# Design review: a nanobody against 7,8-dihydroneopterin aldolase

The starting design is a 119-residue nanobody (VHH) modelled against 7,8-dihydroneopterin aldolase from Hyphomicrobiales, where it sits over a short helix and the neighboring strands and loops. All structures and binding outcomes here are computed, and none has been measured.

Target sequence: MSLPSKVIIEQLELHAYHGWHKHEKEFGQPFTVDIEFDVDIAIEAASDLLQDALDYDAIVTTVRRLFVESRYKLVEAAAATLARGLLEQFPRVDAVHLRIRKLKPPIPERIGAVGVDLRLTRDQL

Starting binder sequence: QVQLVESGGGLVQAGGSLRLSCTASGRTSSIILMAWFRQAPGKEREFLATVFGSNGNTYYMDSVKGRFTISRDKGKNTVYLQMDSLKPEDTAVYYCTADDLSDSGELYWGQGTQVTVSS

Modelled complex:
């Protein structure tokens, strides 16, 4: 009857204005967001009905609202806000795991990305 | 101080090309990136593209991706904007800007160069 799973969105690319430096606030930069939701999918696995499934479009719309339409100096603050908001918006979800990466850090060395990896459970709210 | 001077603007027919230049002078060693903006009459400034001084990485807004190319010379004092497949909506004053790691003041800006695309 139970089917605990991870529902995933990988490599969601967003232009956002989080950061400390003048250019980060003025013209923004590319971020990627990876999301894993801990959720039981037994109902939609049995029914094979779209209305029973977790809605990916709704998840992306929520991420856009919470992450792109806000501005924080620290990626850690943006990530924590997003994680809490996702749990609030999607009550079926027991936990969320986010990986958020700043793809163009203002660092002279060659770095692929900098970012934050966080996990938040519903009982931690 | 850093001074930025744009050049290469002008009048061009739709479908044509222009290459803009921006030369930096003064304390150029502290510059971490250079970028292009534009401003059409009655509109807010629009960010177009940036190139990072340290690693040469570039980033483009969707409105110009595939048509415009930002680049710099190896001396890191001049940045270019190659504009291809120009459209009348590209008509604007084009500004070069630069950032450094200073926490005092604003971005550096040039005076701008006019680009006019006729139909």

Numbering is sequential along each chain and follows no antibody scheme.

Binder residues Leu33 and Ala35 of CDR1 join framework Phe37 and Phe47 around target Phe27. CDR3 meets the same helix, with Asp99, Asp100, Ser102 and Leu107 all contacting target Lys22. In CDR2, Phe52 and Ser54 reach target loop residues Lys104 and Pro108, while Tyr59 lies across target His15, Gln29 and Pro30.

Every replacement is in the binder. Each variant is built on, and compared with, the best design so far, called the template.

## 1. Ser54Asn/Leu107Asn

The predicted effect of Ser54Asn/Leu107Asn on binding is unfavorable. In the template, Ser54 rests against target Pro108, and Leu107 covers target Lys22, His23 and Glu26. The variant cannot be placed reliably. A polar amide may be a poor substitute for leucine's nonpolar surface, but either replacement could be responsible.

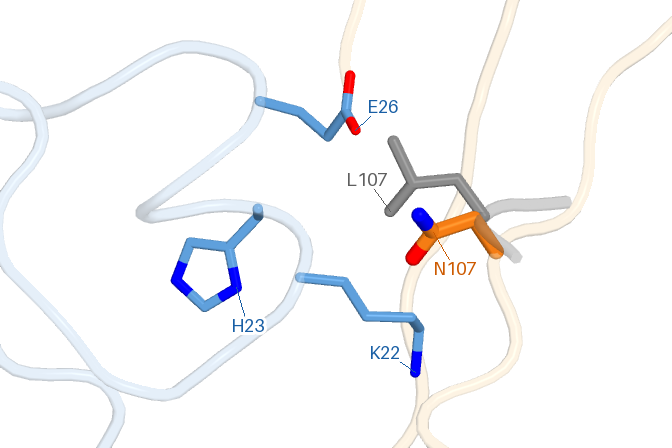
Leu107Asn laid onto the template's pose, with the old side chain gray, the new one orange, and target Lys22, His23 and Glu26 blue. Each close-up shows one of several predicted models, with close polar atoms joined by dashes; only those that persist from model to model count as bonds in the text.

## 2. Asp99Lys

Against the target, the Asp99Lys variant is predicted to perform worse than the template. Asp99 in CDR3 forms a salt bridge with target Lys22 and hydrogen bonds to both the backbone and side chain of target His23. No dependable pose emerges with lysine, which probably sacrifices those bonds and brings two positive charges together.

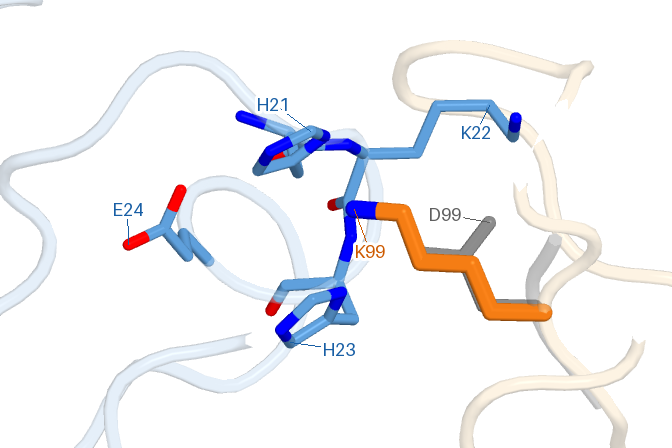
Asp99Lys laid onto the template's pose, beside target His21, Lys22, His23 and Glu24.

## 3. Ile32Phe

Applied to this binder, Ile32Phe is predicted to be beneficial for binding. Ile32 in CDR1 only grazes target His23, whereas phenylalanine packs against target His23, Pro106 and Ile107. Binder Leu101 also gains contact with target Pro106. The larger ring appears to span the space between the target's helix and its proline-rich loop. Phe32 is carried forward in the new template.

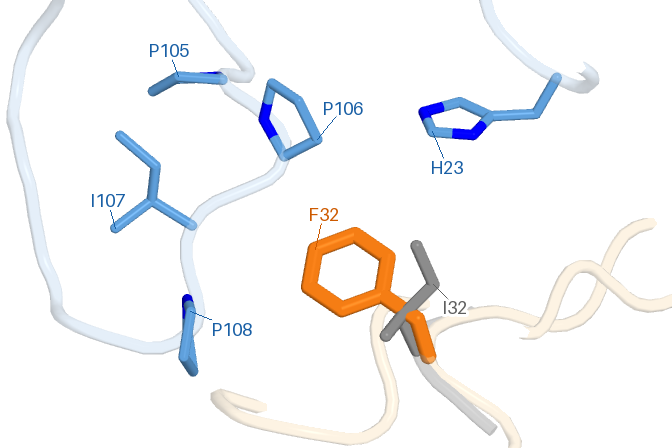
Ile32Phe with target His23 and the loop from Pro105 to Pro108.

## 4. Leu33Tyr

Leu33Tyr has an unfavorable predicted effect on binding. Tyrosine keeps leucine's packing against target His23 and Phe27, adds a hydrogen bond to that histidine and reaches target Pro106. Binder Thr50 also gains contact with target Phe27. However, binder Phe32 loses its hold on target His23, Pro106 and Ile107. The tyrosine may crowd out its neighbor, costing more than its own contacts repay.

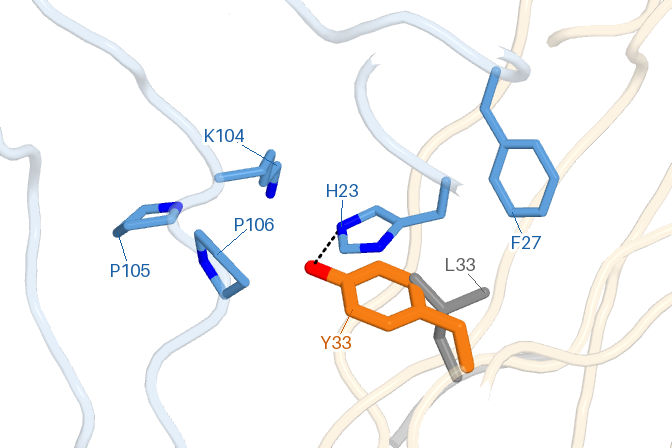
Leu33Tyr among target His23, Phe27, Lys104, Pro105 and Pro106.

## 5. Ala35Phe

The Ala35Phe variant is expected to perform far worse than the template. Ala35 presents just a methyl group to target Phe27, and the variant has no credible bound pose. The likely reason is steric: a ring here would occupy space that the target's own ring needs.

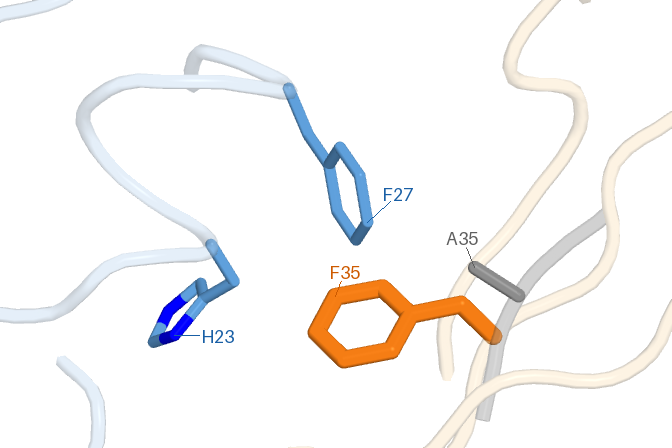
Ala35Phe near target His23 and Phe27.

## 6. Asp99Tyr

Asp99Tyr is predicted to be strongly detrimental to binding, and the modelled complex becomes uncertain. Tyrosine can form hydrogen bonds, but it is neutral and holds its hydroxyl far from the backbone. It presumably cannot reproduce aspartate's compact network with target Lys22 and His23.

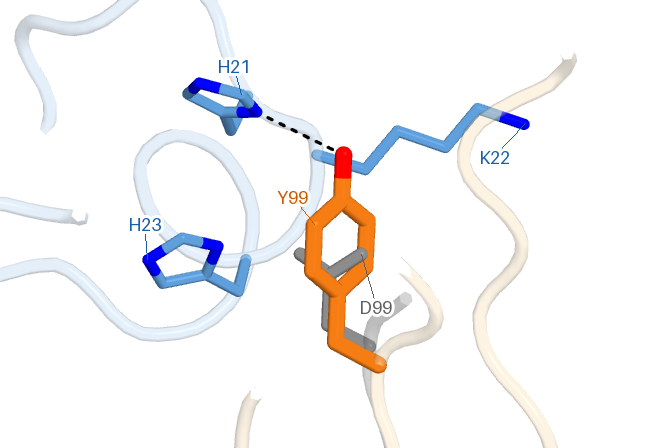
Asp99Tyr beside target His21, Lys22 and His23.

## 7. Leu33Ser

The computed effect of Leu33Ser on binding is highly unfavorable. Leucine packs against target His23 and Phe27, and with serine no trustworthy pose is found. Serine is probably too small and polar to cover those rings. Together with the tyrosine result, this suggests that position 33 needs a medium-sized hydrophobic side chain.

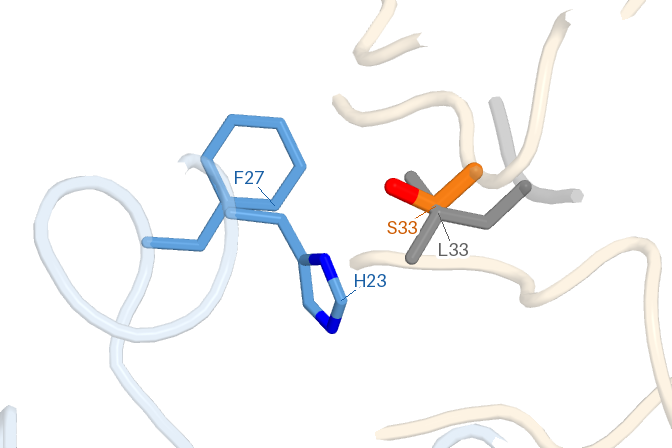
Leu33Ser facing target His23 and Phe27.

## 8. Phe52His/Leu107Arg

Against the target, the Phe52His/Leu107Arg variant is predicted to fare far worse than the template. Phe52 ordinarily lies against target Lys104, and Leu107 against target Lys22, His23 and Glu26. The new contacts cannot be established. Both replacements make packing surfaces more polar, and arginine may be repelled by target Lys22 despite the nearby glutamate, but their effects cannot be separated.

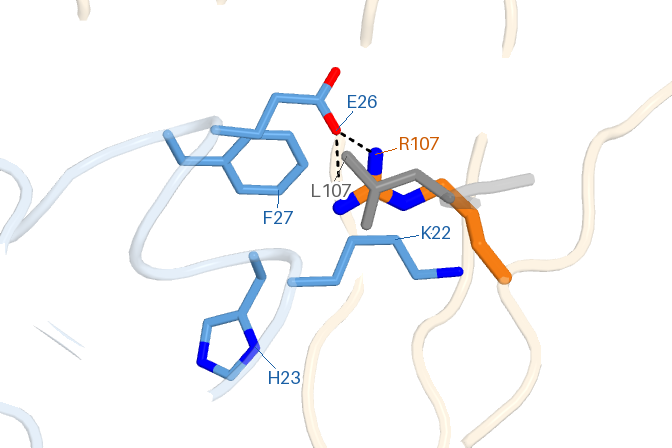
Leu107Arg with target Lys22, His23, Glu26 and Phe27.

## 9. Ala35Met/Asn57Lys

Applied together, Ala35Met/Asn57Lys is predicted to be very harmful to binding. Ala35 meets target Phe27, while Asn57 in CDR2 only brushes target Lys104 and Arg110. The variant has no reliable placement. Methionine may overfill the space at position 35, lysine may be repelled by the two basic target residues, or both may contribute.

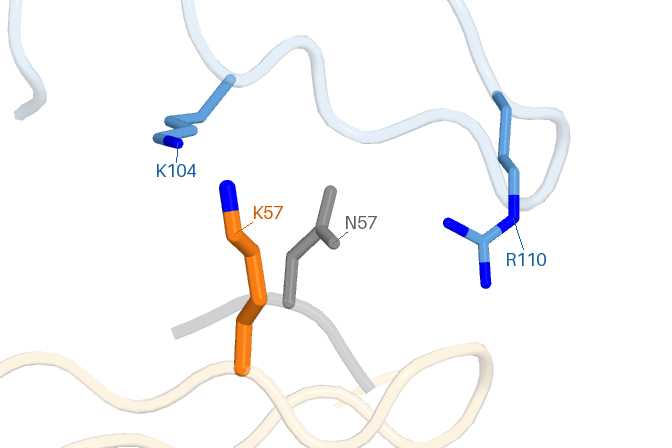
Asn57Lys near target Lys104 and Arg110.

## 10. Ser102Asn/Leu107Phe

The modelled effect of Ser102Asn/Leu107Phe on binding is strongly unfavorable. In the template, Ser102 has a backbone hydrogen bond with target Lys22, and Leu107 packs along the same helix. With no convincing pose for the variant, the cause is open. A rigid ring might fit the helix poorly, or asparagine might alter the shape of CDR3.

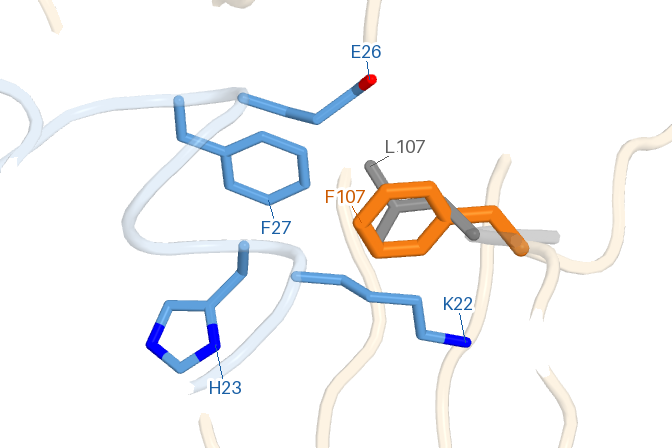
Leu107Phe beside target Lys22, His23, Glu26 and Phe27.

## 11. Asp99Leu

The Asp99Leu variant is predicted to perform far worse than the template, and it cannot be positioned with confidence. Leucine resembles aspartate in its branched shape, but its side chain can form neither the salt bridge to target Lys22 nor the hydrogen bonds to target His23. This suggests that shape alone is insufficient here.

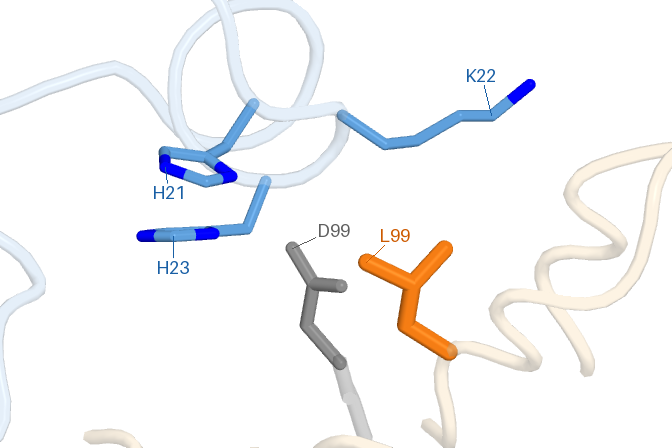
Asp99Leu with target His21, Lys22 and His23.

## 12. Thr50Arg

In this binder, Thr50Arg is predicted to be about neutral for binding. Thr50 in CDR2 scarcely reaches target Phe27, while arginine packs against it. Binder Phe52 trades target Lys104 for Pro105 and Pro106, binder Phe32 loses target His23, and binder Leu101 loses target Pro106. Gains and losses seem to cancel, and the template keeps Thr50.

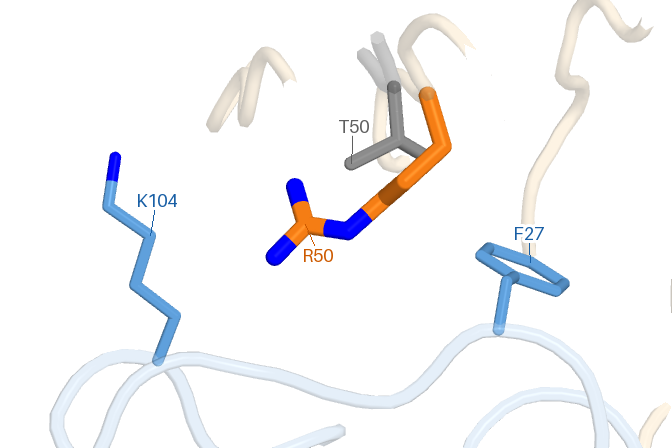
Thr50Arg near target Phe27 and Lys104.

## 13. Ser102Tyr

The expected effect of Ser102Tyr on binding is unfavorable. The template's hydrogen bond from this position to target Lys22 involves the backbone, so it could in principle survive a replacement. The variant's pose is too uncertain to tell. One possibility is that a bulky ring disturbs the CDR3 conformation supporting that bond.

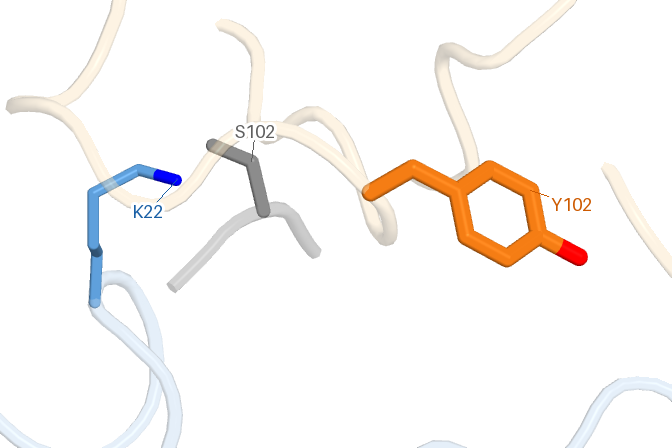
Ser102Tyr laid onto the template's pose, next to target Lys22.

## 14. Asn55Arg/Asp99Asn

Against the target, the Asn55Arg/Asp99Asn variant is computed to perform far worse than the template. Asn55 in CDR2 packs against target Arg110 and shares a backbone hydrogen bond with it, so arginine would bring like charges together. Asparagine at position 99 preserves aspartate's shape but removes the charge that pairs with target Lys22. No reliable pose emerges, and either change could explain the decline.

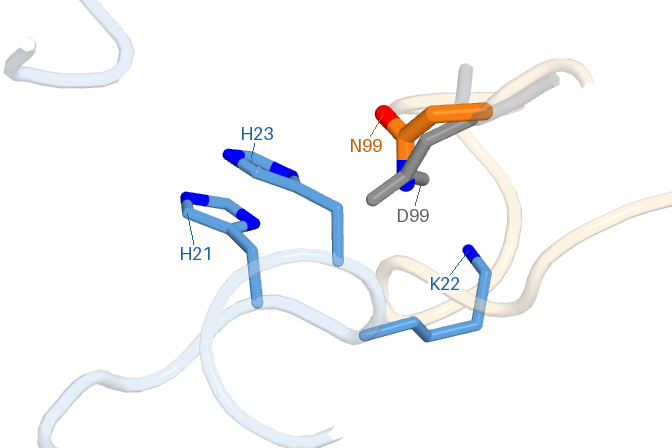
Asp99Asn laid onto the template's pose, with target His21, Lys22 and His23.

## 15. Tyr59His

Tyr59His is predicted to be roughly neutral for binding. Histidine retains the hydrogen bond to target His15 and the packing against target His15 and Pro30, but gives up target Gln29. Binder Phe32 exchanges its contact with target His23 for one with target Pro108. A smaller polar ring apparently does much the same job, and Tyr59 stays in the template.

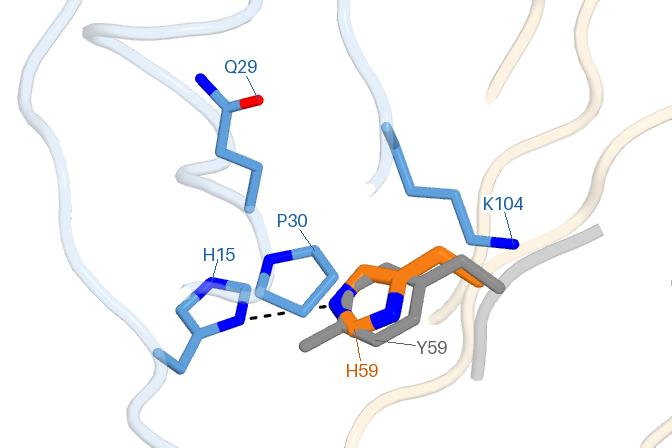
Tyr59His among target His15, Gln29, Pro30 and Lys104.

## 16. Thr97Ile

Thr97Ile has essentially no predicted effect on binding. Thr97, at the base of CDR3, makes only marginal contact with target Phe27, and isoleucine makes no consistent contact with the target. The added hydrophobic surface seems to find no partner, and the template keeps Thr97.

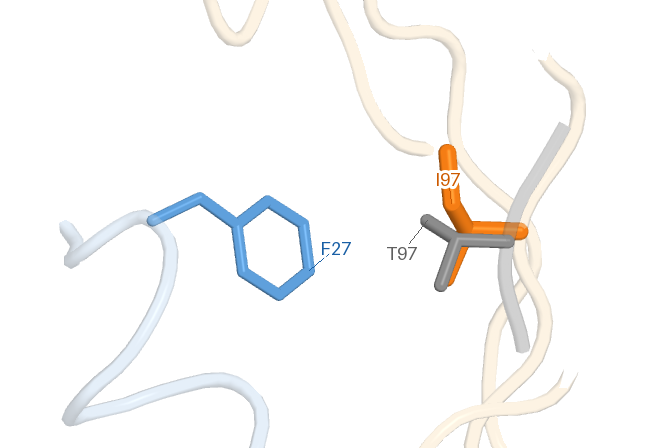
Thr97Ile shown with target Phe27.

## 17. Phe52Tyr

The Phe52Tyr variant is predicted to perform better than the template. Tyrosine packs against target Lys104 just as phenylalanine does, with no new hydrogen bond to the target evident. Binder Asn55 even loses its backbone hydrogen bond with target Arg110, so the contacts do not explain the gain. Tyr52 joins Phe32 in the template.

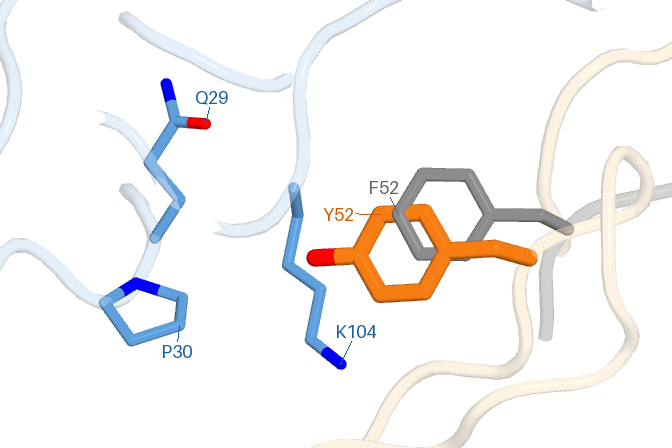
Phe52Tyr with target Gln29, Pro30 and Lys104.

## 18. Asn57Asp/Leu107Met

Applied to this binder, Asn57Asp/Leu107Met is predicted to be beneficial for binding. Aspartate turns a glancing contact with target Lys104 into a salt bridge. Methionine keeps leucine's contacts with target Lys22, His23 and Glu26 and extends to target Phe27, while binder framework Trp109 gains contact with target Glu26. Charge pairing and a more flexible fit are both plausible contributors, but neither replacement is tested alone. Both are carried forward.

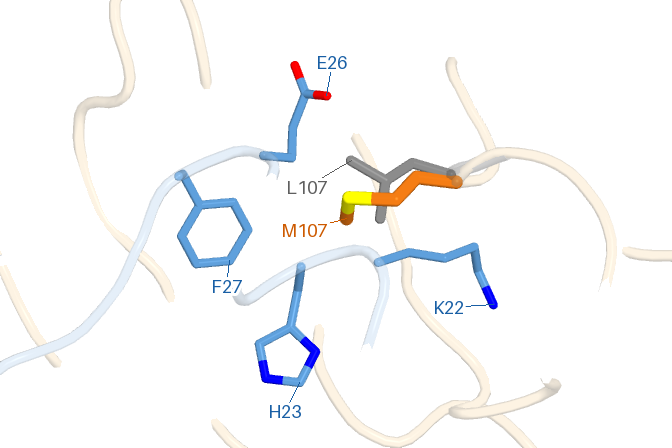
Leu107Met beside target Lys22, His23, Glu26 and Phe27.

## The best design and what the target wants

The best design is Ile32Phe/Phe52Tyr/Asn57Asp/Leu107Met. It is predicted to bind far better than the starting design, although confidence in its modelled interface is only moderate.

Final binder sequence: QVQLVESGGGLVQAGGSLRLSCTASGRTSSIFLMAWFRQAPGKEREFLATVYGSNGDTYYMDSVKGRFTISRDKGKNTVYLQMDSLKPEDTAVYYCTADDLSDSGEMYWGQGTQVTVSS

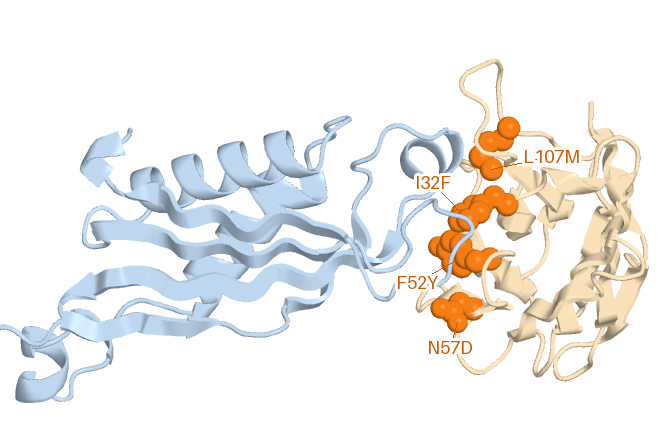
The whole final complex, with the target pale blue, the binder pale orange and the side chains that differ from the start as orange spheres.

At target Lys22 and His23, the predictions favor a short acidic side chain at binder position 99, since every variant lacking Asp99 fares worse. Binder Asp100 and Ser102 support it by engaging the same lysine. Around target Phe27, the favored arrangement is a close-fitting hydrophobic pocket, with medium-sized Leu33 and small Ala35 alongside the unvaried binder residues Phe37 and Phe47.

Toward the target loop from Lys104 to Arg110, the predictions favor phenylalanine at binder position 32 and tyrosine at 52, each supported by a single replacement. Aspartate at 57, facing target Lys104, and flexible, nonpolar methionine at 107, lying on the target helix, are supported only as a pair. Binder positions 50, 59 and 97 each tolerate the one alternative tried, without benefit.

The predictions argue against extra bulk at binder positions 33, 35 and 102, and against a small polar residue at 33. Less firmly, because the evidence comes from paired replacements, they discourage polar or aromatic residues at 107 and new positive charges at 55 and 57, which face the target's basic loop residues.